# Side-chain changes in a minibinder for an alginate lyase 2 domain protein

The target was an alginate lyase 2 domain-containing protein from Mesangiospermae, possibly a single domain of it.

Target sequence: MLYGYDYTSGIRQFEGYGYVPSGSTGVCIQQVFGASSAATTAQLRVYSGSLTYYRSPVLSANIYDRWFRVNVIHDANANNVKVYIDGELKFNGGDNGDGTHYFKFGVYVQNDPSGYMESRWKDIKICRK

Starting binder: MKPKKKKTLVMIIEMEAKNKKEGELIKKSLVDEAENAGGKDIKRKIKIRVFPKKGSDKWIVIVRTTYFLDEDELPKESQ

The two are predicted to dock like this:
């Protein structure tokens, strides 16, 4: 966890602007860490210029070489994750169960990674409801 | 014998702080994460800037971290 608090309940939101230069693929750039049934509750990854939820579904195509706004809302009480990209709802689904959660962002290697992987982040805010 | 492949991971984080003290705390947290990611033996370079935001009481923290990994270090990330 880079900045913000861990939580076990309630609603938490990660907001920020992400950027990935072309050529970076096979990388996770944002996570909700912690769950009972898996290591993570949510992951945002980049594969060949698409931003994806884990390996699928695709959340937004053509994200290379531009800033995109990311909002990840985890309702730990309702076991729900919502993801907005550029202000549009792109994912609404279940989480991976209870636990101690926190937000992470950066560069985390996934399957079939490129030789060079980069992410940039700015204007990051962690919000409570 | 297969040749080893090199991986380069770069993270650039810009954070806003309400004052210098918060900026130093944010810096410490980001540097601690950058120094501990992937284990002690991983080659890394960390560049840090902390400075007042022009026209504001706020402060800016920028941390650029570069990790240099070879192919056999990829499984260590799942441990």
């Amino acid at each position: 966890m880079l900045y913000g608090y861990d939580y076990t309940s309630g609603i938490r939101q990660f907001e920020g602007y992400g950027y990935v230069p072309s050529g970076s693929t096979g990388v996770c750039i944002q996570q909700v860490f912690g769950a009972s049934s898996a290591a993570t509750t949510a992951q945002l990854r980049v594969y060949s210029g698409s931003l994806t939820y884990y390996r699928s579904p695709v959340l937004s195509a053509n994200i290379y070489d531009r800033w995109f706004r990311v909002n990840v809302i985890h309702d730990a009480n309702a076991n729900n994750v919502k993801v907005y990209i550029d202000g549009e709802l792109k994912f609404n689904g279940g989480d991976n169960g209870d636990g101690t959660h926190y937000f992470k962002f950066g560069v985390y290697v996934q399957n079939d990674p490129s030789g060079y992987m980069e992410s940039r982040w700015k204007d990051i805010k962690i919000c409570r409801k | 014998m297969k040749p080893k492949k090199k991986k380069t991971l770069v993270m650039i984080i810009e954070m806003e702080a309400k004052n210098k003290k918060e900026g130093e705390l944010i810096k410490k947290s980001l540097v601690d994460e950058a120094e501990n990611a992937g284990g002690k033996d991983i080659k890394r370079k960390i560049k840090i800037r902390v400075f007042p935001k022009k026209g504001s009481d706020k402060w800016i923290v920028i941390v650029r971290t570069t990790y240099f990994l070879d192919e056999d270090e990829l499984p260590k990330e799942s441990q």

Every structure and binding outcome here came from prediction, with nothing measured.

## 1. Glu33Leu/Arg64Tyr

Glu33Leu/Arg64Tyr scored level with the starting design, which remained the incumbent. In the binder's first helix, Glu33 had hydrogen-bonded to the backbone of target Met1, and leucine replaced that bond with a nonpolar contact. On the binder's third strand, Arg64 had only grazed target Tyr116, and tyrosine found no lasting partner.

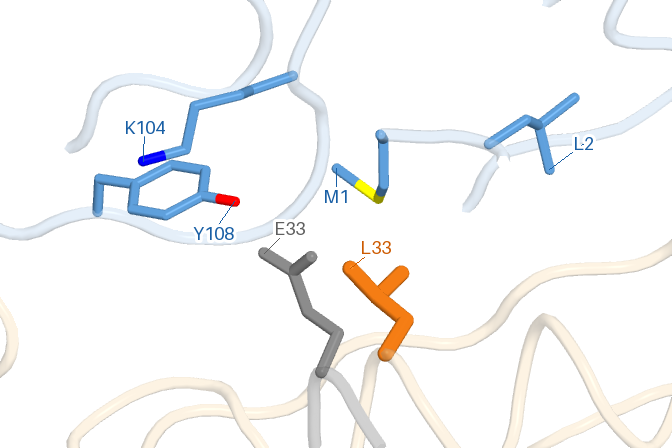
Glu33Leu, with the old side chain in gray, the new in orange, and target Met1, Leu2, Lys104 and Tyr108 in blue. Dashes in these pictures mark polar contacts in a single prediction; some don't hold up in repeat predictions, and the text doesn't count them.

## 2. Lys7Thr/Glu14Leu

With Lys7Thr/Glu14Leu, computed binding went down sharply. Both positions lay on the binder's first strand, which paired with a target strand. Lys7 had hydrogen-bonded to the backbone of target Pro113 and Ser114, and Glu14 had shared a backbone bond with target Trp121. Neither replacement held a contact, the binder shifted, and its Thr8 lost its backbone bonds too. Disrupted pairing probably explained the drop, though neither mutation could be blamed alone.

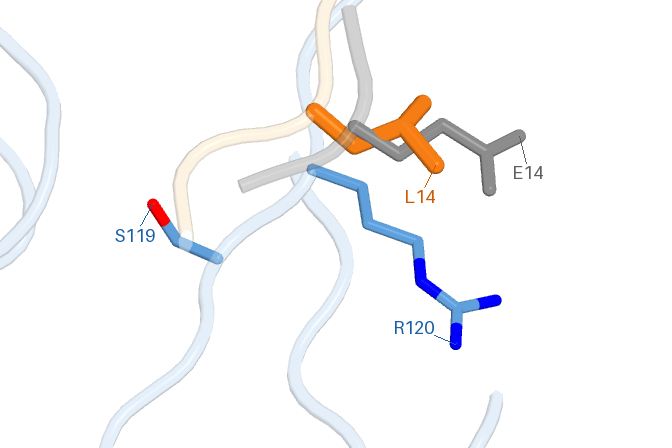
Glu14Leu near target Ser119 and Arg120, with the old binder overlaid on the new pose.

## 3. Lys7Phe/Met11Glu

Lys7Phe/Met11Glu scored above the incumbent and took its place. Phe7 gave up lysine's hydrogen bonds and lay against target Pro113, Ser114 and Gly115. Mid-strand, Met11 had rested on target Phe105 and Gly106, whereas Glu11 touched Gly106 and Val107 and hydrogen-bonded to the Val107 backbone. Binder Ile13, Leu30 and Glu33 also settled against target Met1. A ring can cover a loop and a carboxylate can accept a bond from an exposed amide, so either mutation may have helped.

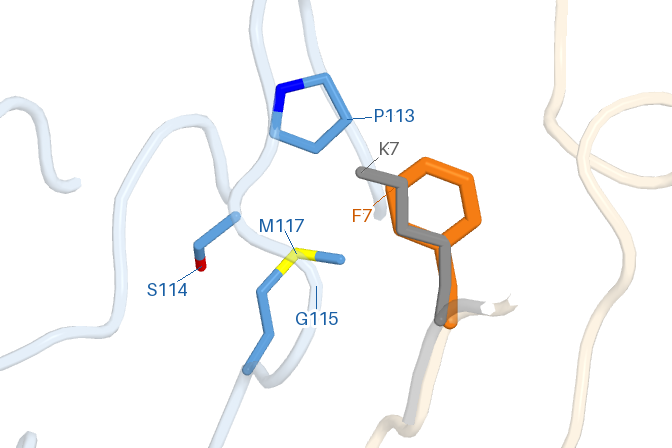
Lys7Phe beside target Pro113, Ser114, Gly115 and Met117.

## 4. Val10Glu

Val10Glu was less likely to bind, by the model. On the first strand, valine had sat against target Tyr116 and Glu118. Glutamate kept the backbone pairing and added a hydrogen bond to Tyr116, but brought its negative charge close to Glu118. Repulsion plausibly outweighed the new bond, and some contacts with target Met1 and Tyr3 also disappeared.

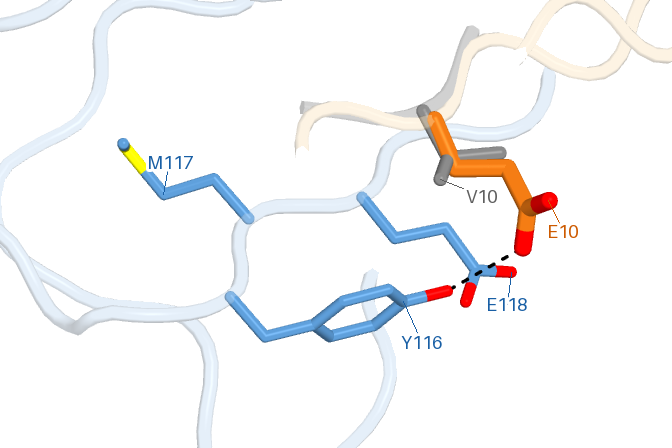
Val10Glu with target Tyr116, Met117 and Glu118.

## 5. Lys5Asn

Lys5Asn left computed binding essentially unchanged. This binder loop residue had only brushed target Pro113, and asparagine made no stable contact, so there was apparently little to lose.

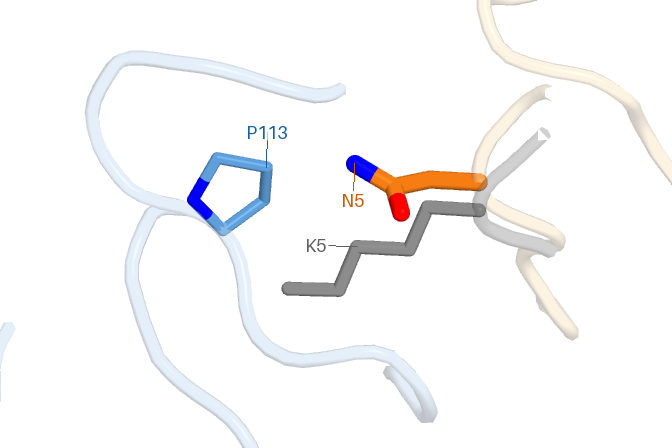
Lys5Asn near target Pro113.

## 6. Leu9Met

Leu9Met scored alongside the incumbent and was not kept. Leucine, on the first strand, had nestled against target Val107 and Met117. Methionine held both and reached Val109, while binder Phe7 picked up target Met117. The two hydrophobic side chains seemed to suit this patch equally.

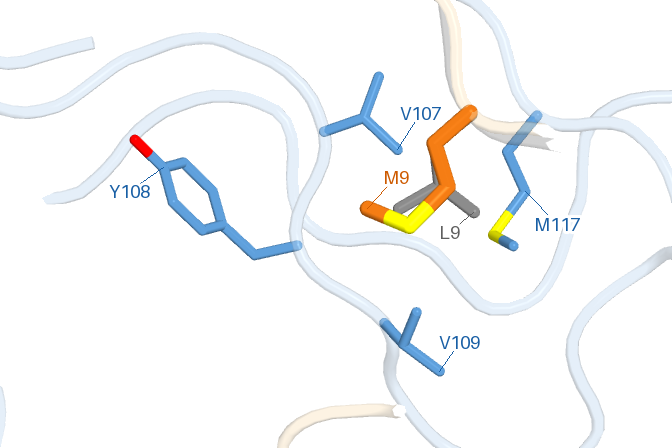
Leu9Met among target Val107, Tyr108, Val109 and Met117.

## 7. Leu74Val/Glu77Ser

Leu74Val/Glu77Ser, in the binder's second helix, was about as likely to bind as the incumbent, by the model. The smaller valine preserved leucine's contact with target Val109. Ser77 hydrogen-bonded to target Gln110, where glutamate had lacked a regular partner, but the added bond brought no evident net benefit.

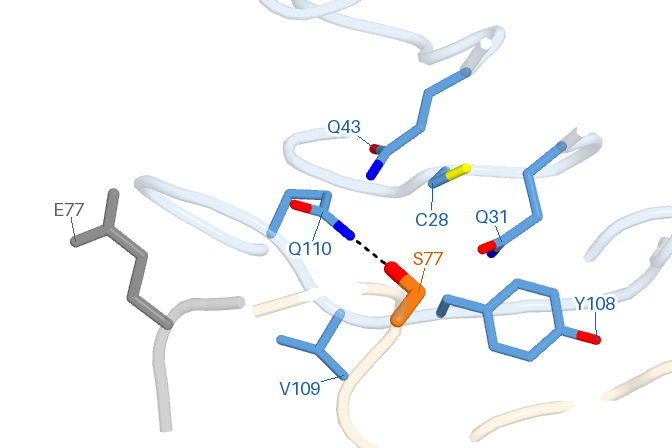
Glu77Ser with target residues including Tyr108, Val109 and Gln110, the old binder overlaid on the new pose.

## 8. Ala34Trp

Ala34Trp made no appreciable difference to the score. Neither side chain at this first-helix position engaged the target consistently. Binder Met15, Leu30 and Glu33 lost packing against target Tyr3 or Met1, which suggested those contacts were dispensable.

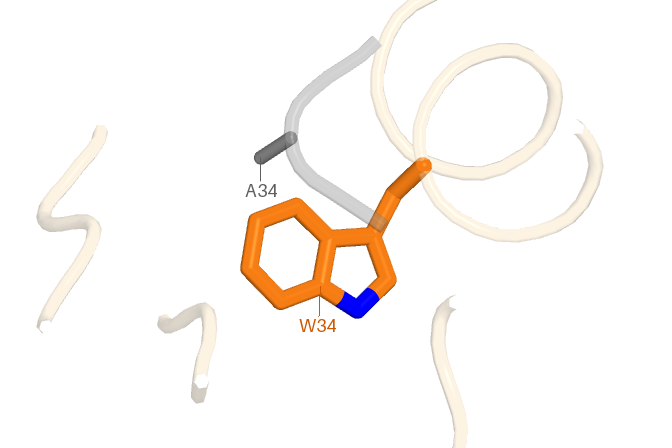
Ala34Trp, with the old binder overlaid on the new pose and no target residue near enough to draw.

## 9. Glu77Phe

Glu77Phe was superior by the score and became the incumbent. Where glutamate had been unengaged, Phe77 formed a backbone-to-backbone hydrogen bond with target Val109. The backbones of binder Ser78 and Gln79 also bonded to target Gln110 and Lys104, respectively. Since all these gains involved the binder's main chain, phenylalanine may have worked by positioning the tail.

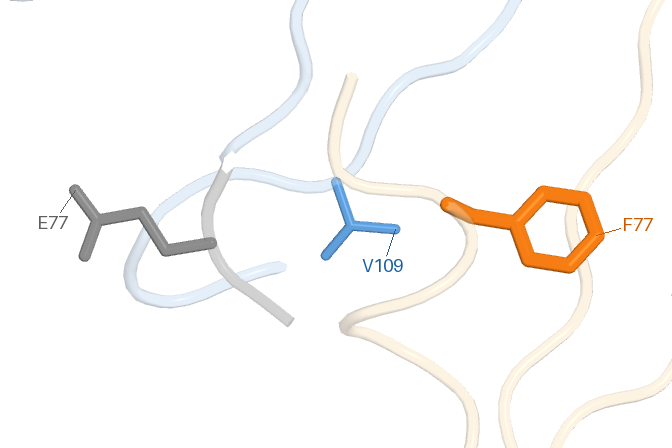
Glu77Phe beside target Val109, with the old binder overlaid on the new pose.

## 10. Leu9Met/Gln79Asp

Leu9Met/Gln79Asp scored below the incumbent. Met9 kept leucine's contacts, but the terminal Asp79 lost the backbone bond to target Lys104 and only skimmed Ala38 and Arg45. The tail's bonds to target Val109 and Gln110 went too. Leu9Met had been neutral alone in an earlier background, making aspartate the likelier cause.

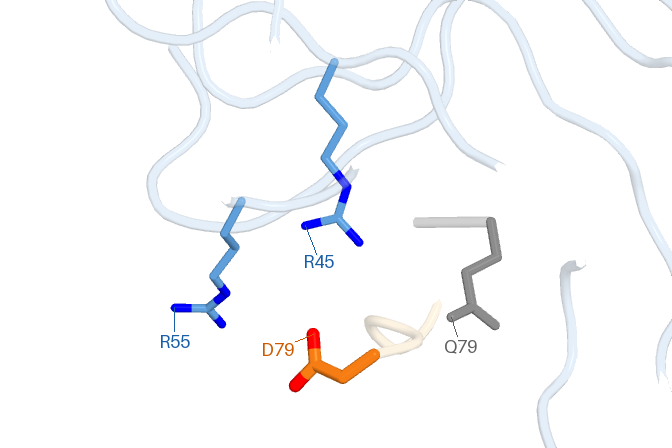
Gln79Asp with target Arg45 and Arg55, the old binder overlaid on the new pose.

## 11. Gln79Glu

Computed binding went down with Gln79Glu. The binder's last residue let go of target Lys104, and the tail again lost its bonds to target Val109 and Gln110. Glutamate is nearly glutamine's shape, so the added negative charge probably disfavored this tail arrangement.

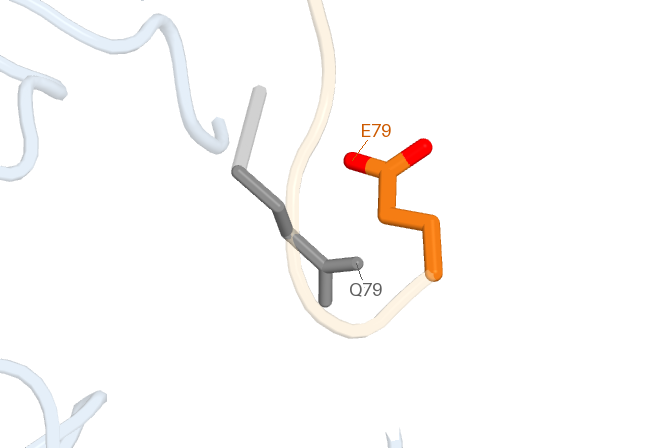
Gln79Glu, with the old binder overlaid on the new pose and no target residue within drawing range.

## 12. Phe7Tyr/Phe77Ile

Phe7Tyr/Phe77Ile was inferior by the score. Tyr7 still covered target Ser114 and Gly115, and added Pro113. Ile77 leaned on target Tyr108 instead of bonding to Val109, and the other two tail bonds vanished. Isoleucine branches close to the backbone and may have unsettled the tail, although its effect was not isolated.

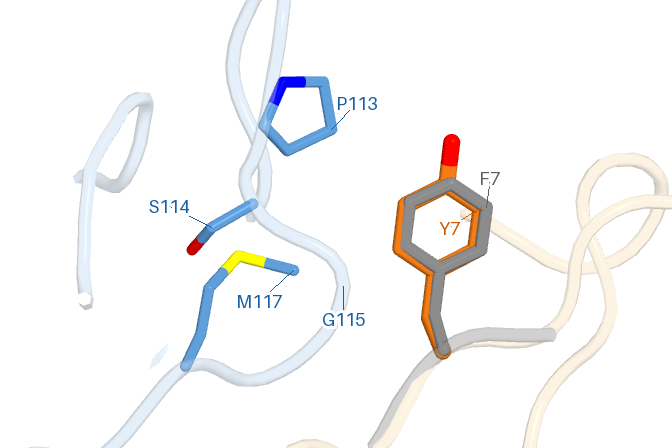
Phe7Tyr beside target Pro113, Ser114, Gly115 and Met117.

## 13. Leu9Gln/Gln79Met

By the model, Leu9Gln/Gln79Met was less likely to bind. Gln9 retained contact with target Val107 and Met117, but set a polar amide against hydrophobic neighbors. Met79 lost the bond to target Lys104, and binder Ser78 its bond to target Gln110. Either the polar mismatch or the looser tail could have been responsible.

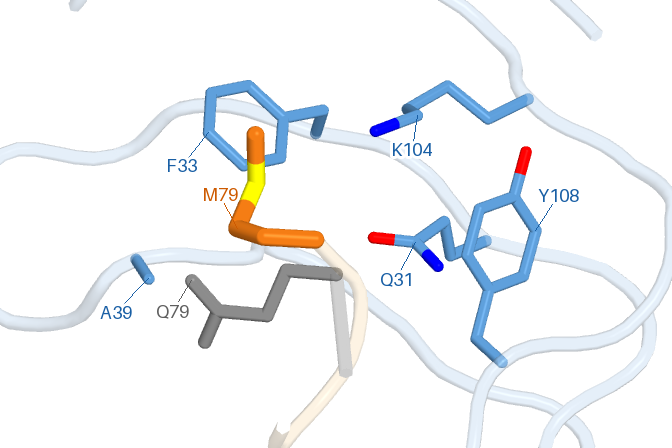
Gln79Met with target Gln31, Phe33, Ala39, Lys104 and Tyr108.

## 14. Phe7Ser/Glu14Leu

Phe7Ser/Glu14Leu scored far below the incumbent. The small serine scarcely reached target Ser114 and Gly115, which the ring had covered. Leu14 kept the backbone bond to target Trp121 but lost glutamate's contact with Lys122. Weakening both ends of the binder strand at once may have accounted for the large drop.

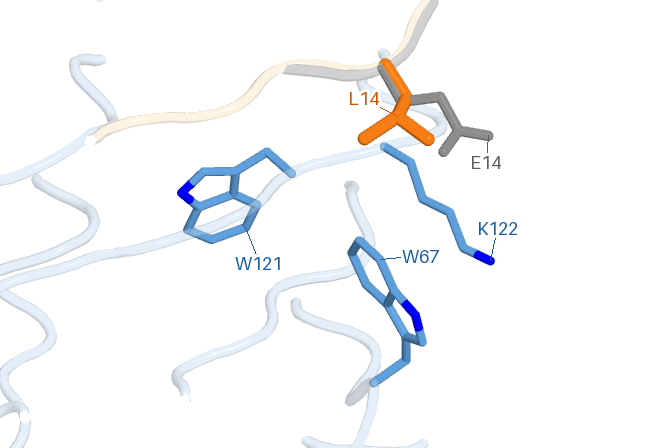
Glu14Leu with target Trp67, Trp121 and Lys122.

## 15. Val10Glu/Glu14Arg

Val10Glu/Glu14Arg sent computed binding down. The binder strand slipped by two residues: position 10 paired with target Gly115 and Met117 instead of Met117 and Ser119. Arg14 left target Lys122 for the likewise positive Arg120, and binder Phe7 came off its loop. Both mutations were plausible charge mismatches, and Val10Glu had already been costly alone.

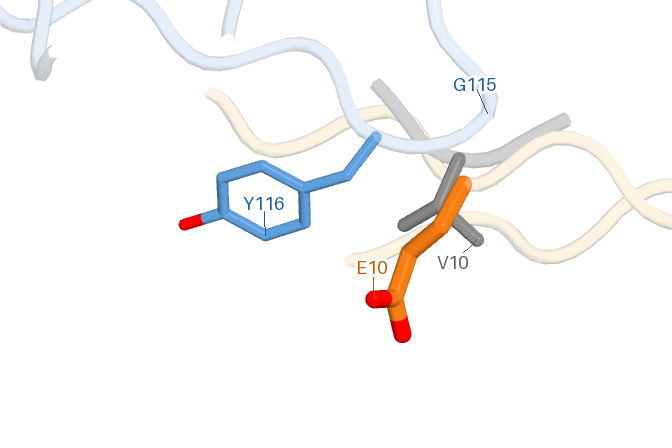
Val10Glu near target Gly115 and Tyr116, with the old binder overlaid on the new pose.

## 16. Ile12Gln/Gln79Trp

Ile12Gln/Gln79Trp roughly tied with the incumbent, which stayed. On the first strand, Gln12 preserved isoleucine's backbone bonds and its contact with target Arg120. Trp79 kept the bond to target Lys104 and spread over Phe33, Ala39 and Thr40. Binder Arg64 gained bonds to target Tyr116 and Glu118 but approached the positive Arg120, and binder Ser78 released target Gln110. The gains and losses may have cancelled.

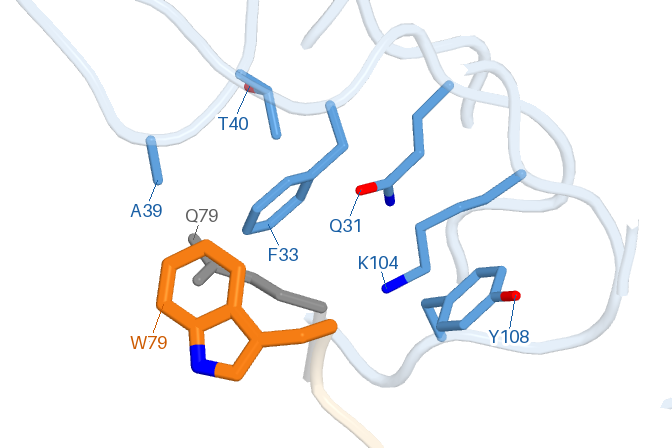
Gln79Trp with target residues including Phe33, Ala39, Thr40 and Lys104.

## 17. Thr8Met/Ile12Glu

Computed binding went up with Thr8Met/Ile12Glu, and both mutations were carried forward. These first-strand positions kept their backbone bonds and their neighbors, target Tyr116 for Met8 and Arg120 for Glu12. Binder Glu33 gained contact with target Leu2, and binder Arg64 formed a salt bridge with target Glu118, close to Arg120. Glutamate might have eased the meeting of the two arginines, or methionine might have covered the tyrosine better. The variant did not separate these effects.

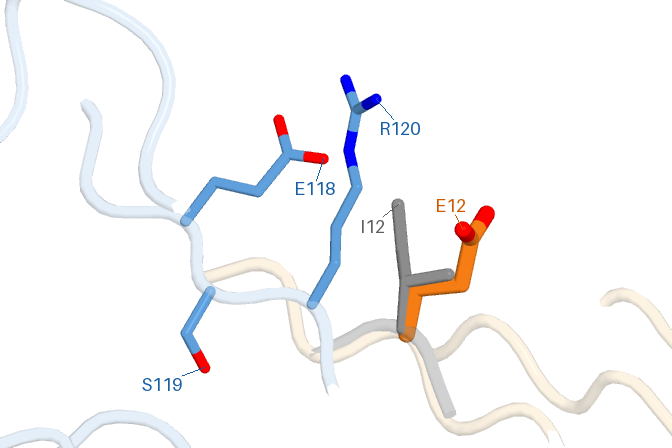
Ile12Glu with target Glu118, Ser119 and Arg120.

## 18. Phe77Leu/Ser78Met

Phe77Leu/Ser78Met was comparable by the score and was not retained. Leu77 maintained the backbone bond with target Val109, so that bond did not require an aromatic ring. Met78 rested on Val109 and bonded through its backbone to target Gln110, both of which serine had only brushed in this incumbent. Some contacts with target Met1 and Leu2 were lost.

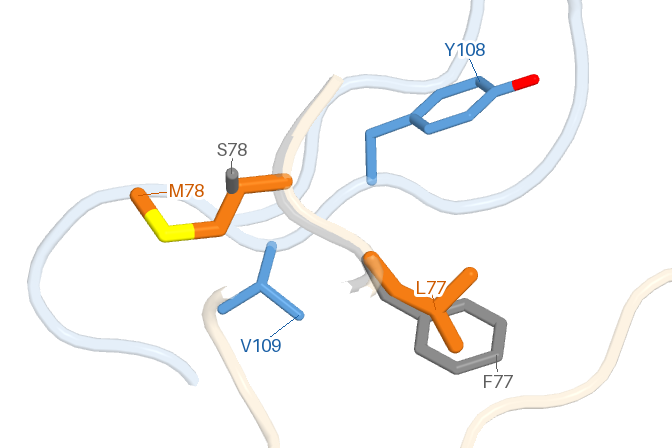
Phe77Leu/Ser78Met beside target Tyr108 and Val109.

## 19. Glu14Lys/Glu33Leu

Computed binding held steady with Glu14Lys/Glu33Leu. Lys14 kept the backbone bond to target Trp121 but lost contact with Lys122, while Leu33 stayed on target Met1 and released Leu2. Tolerance of a charge reversal suggested that glutamate was not essential at binder position 14.

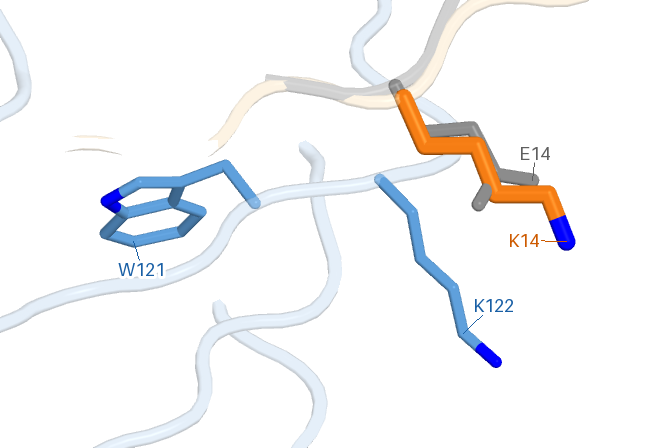
Glu14Lys with target Trp121 and Lys122.

## The final design and what the predictions favored

The best design was variant 17, carrying Lys7Phe/Thr8Met/Met11Glu/Ile12Glu/Glu77Phe. It scored far above the start, and its interface was predicted with confidence.

Final binder: MKPKKKFMLVEEIEMEAKNKKEGELIKKSLVDEAENAGGKDIKRKIKIRVFPKKGSDKWIVIVRTTYFLDEDELPKFSQ

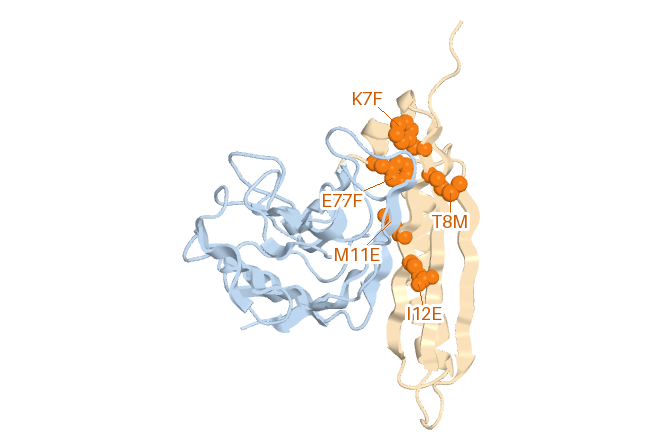
The final complex, with the target pale blue, the binder pale orange and side chains that differ from the start as orange spheres.

The predictions favored a binder strand, residues 8 to 14, paired in register with target Gly115 to Trp121. Along and beside it, they favored phenylalanine at 7, leucine or methionine at 9, valine at 10, and a glutamate at 11 reaching the target's Val107 backbone. Methionine at 8 and glutamate at 12 suited target Tyr116 and Arg120. The gains at 7 and 11, and at 8 and 12, were seen only as pairs.

The binder's tail supplied a second attachment, through backbone bonds to target Val109 and Lys104. Phenylalanine or leucine at 77 and glutamine or tryptophan at 79 preserved it. The changes tried at binder positions 5, 33, 34 and 74 mattered little.

The predictions disfavored glutamate at 10 and an acidic residue at 79. Variants with glutamine at 9, isoleucine at 77 or methionine at 79 also fell, though none of these was tested alone. The combination most to avoid was a small polar residue at 7 with leucine at 14.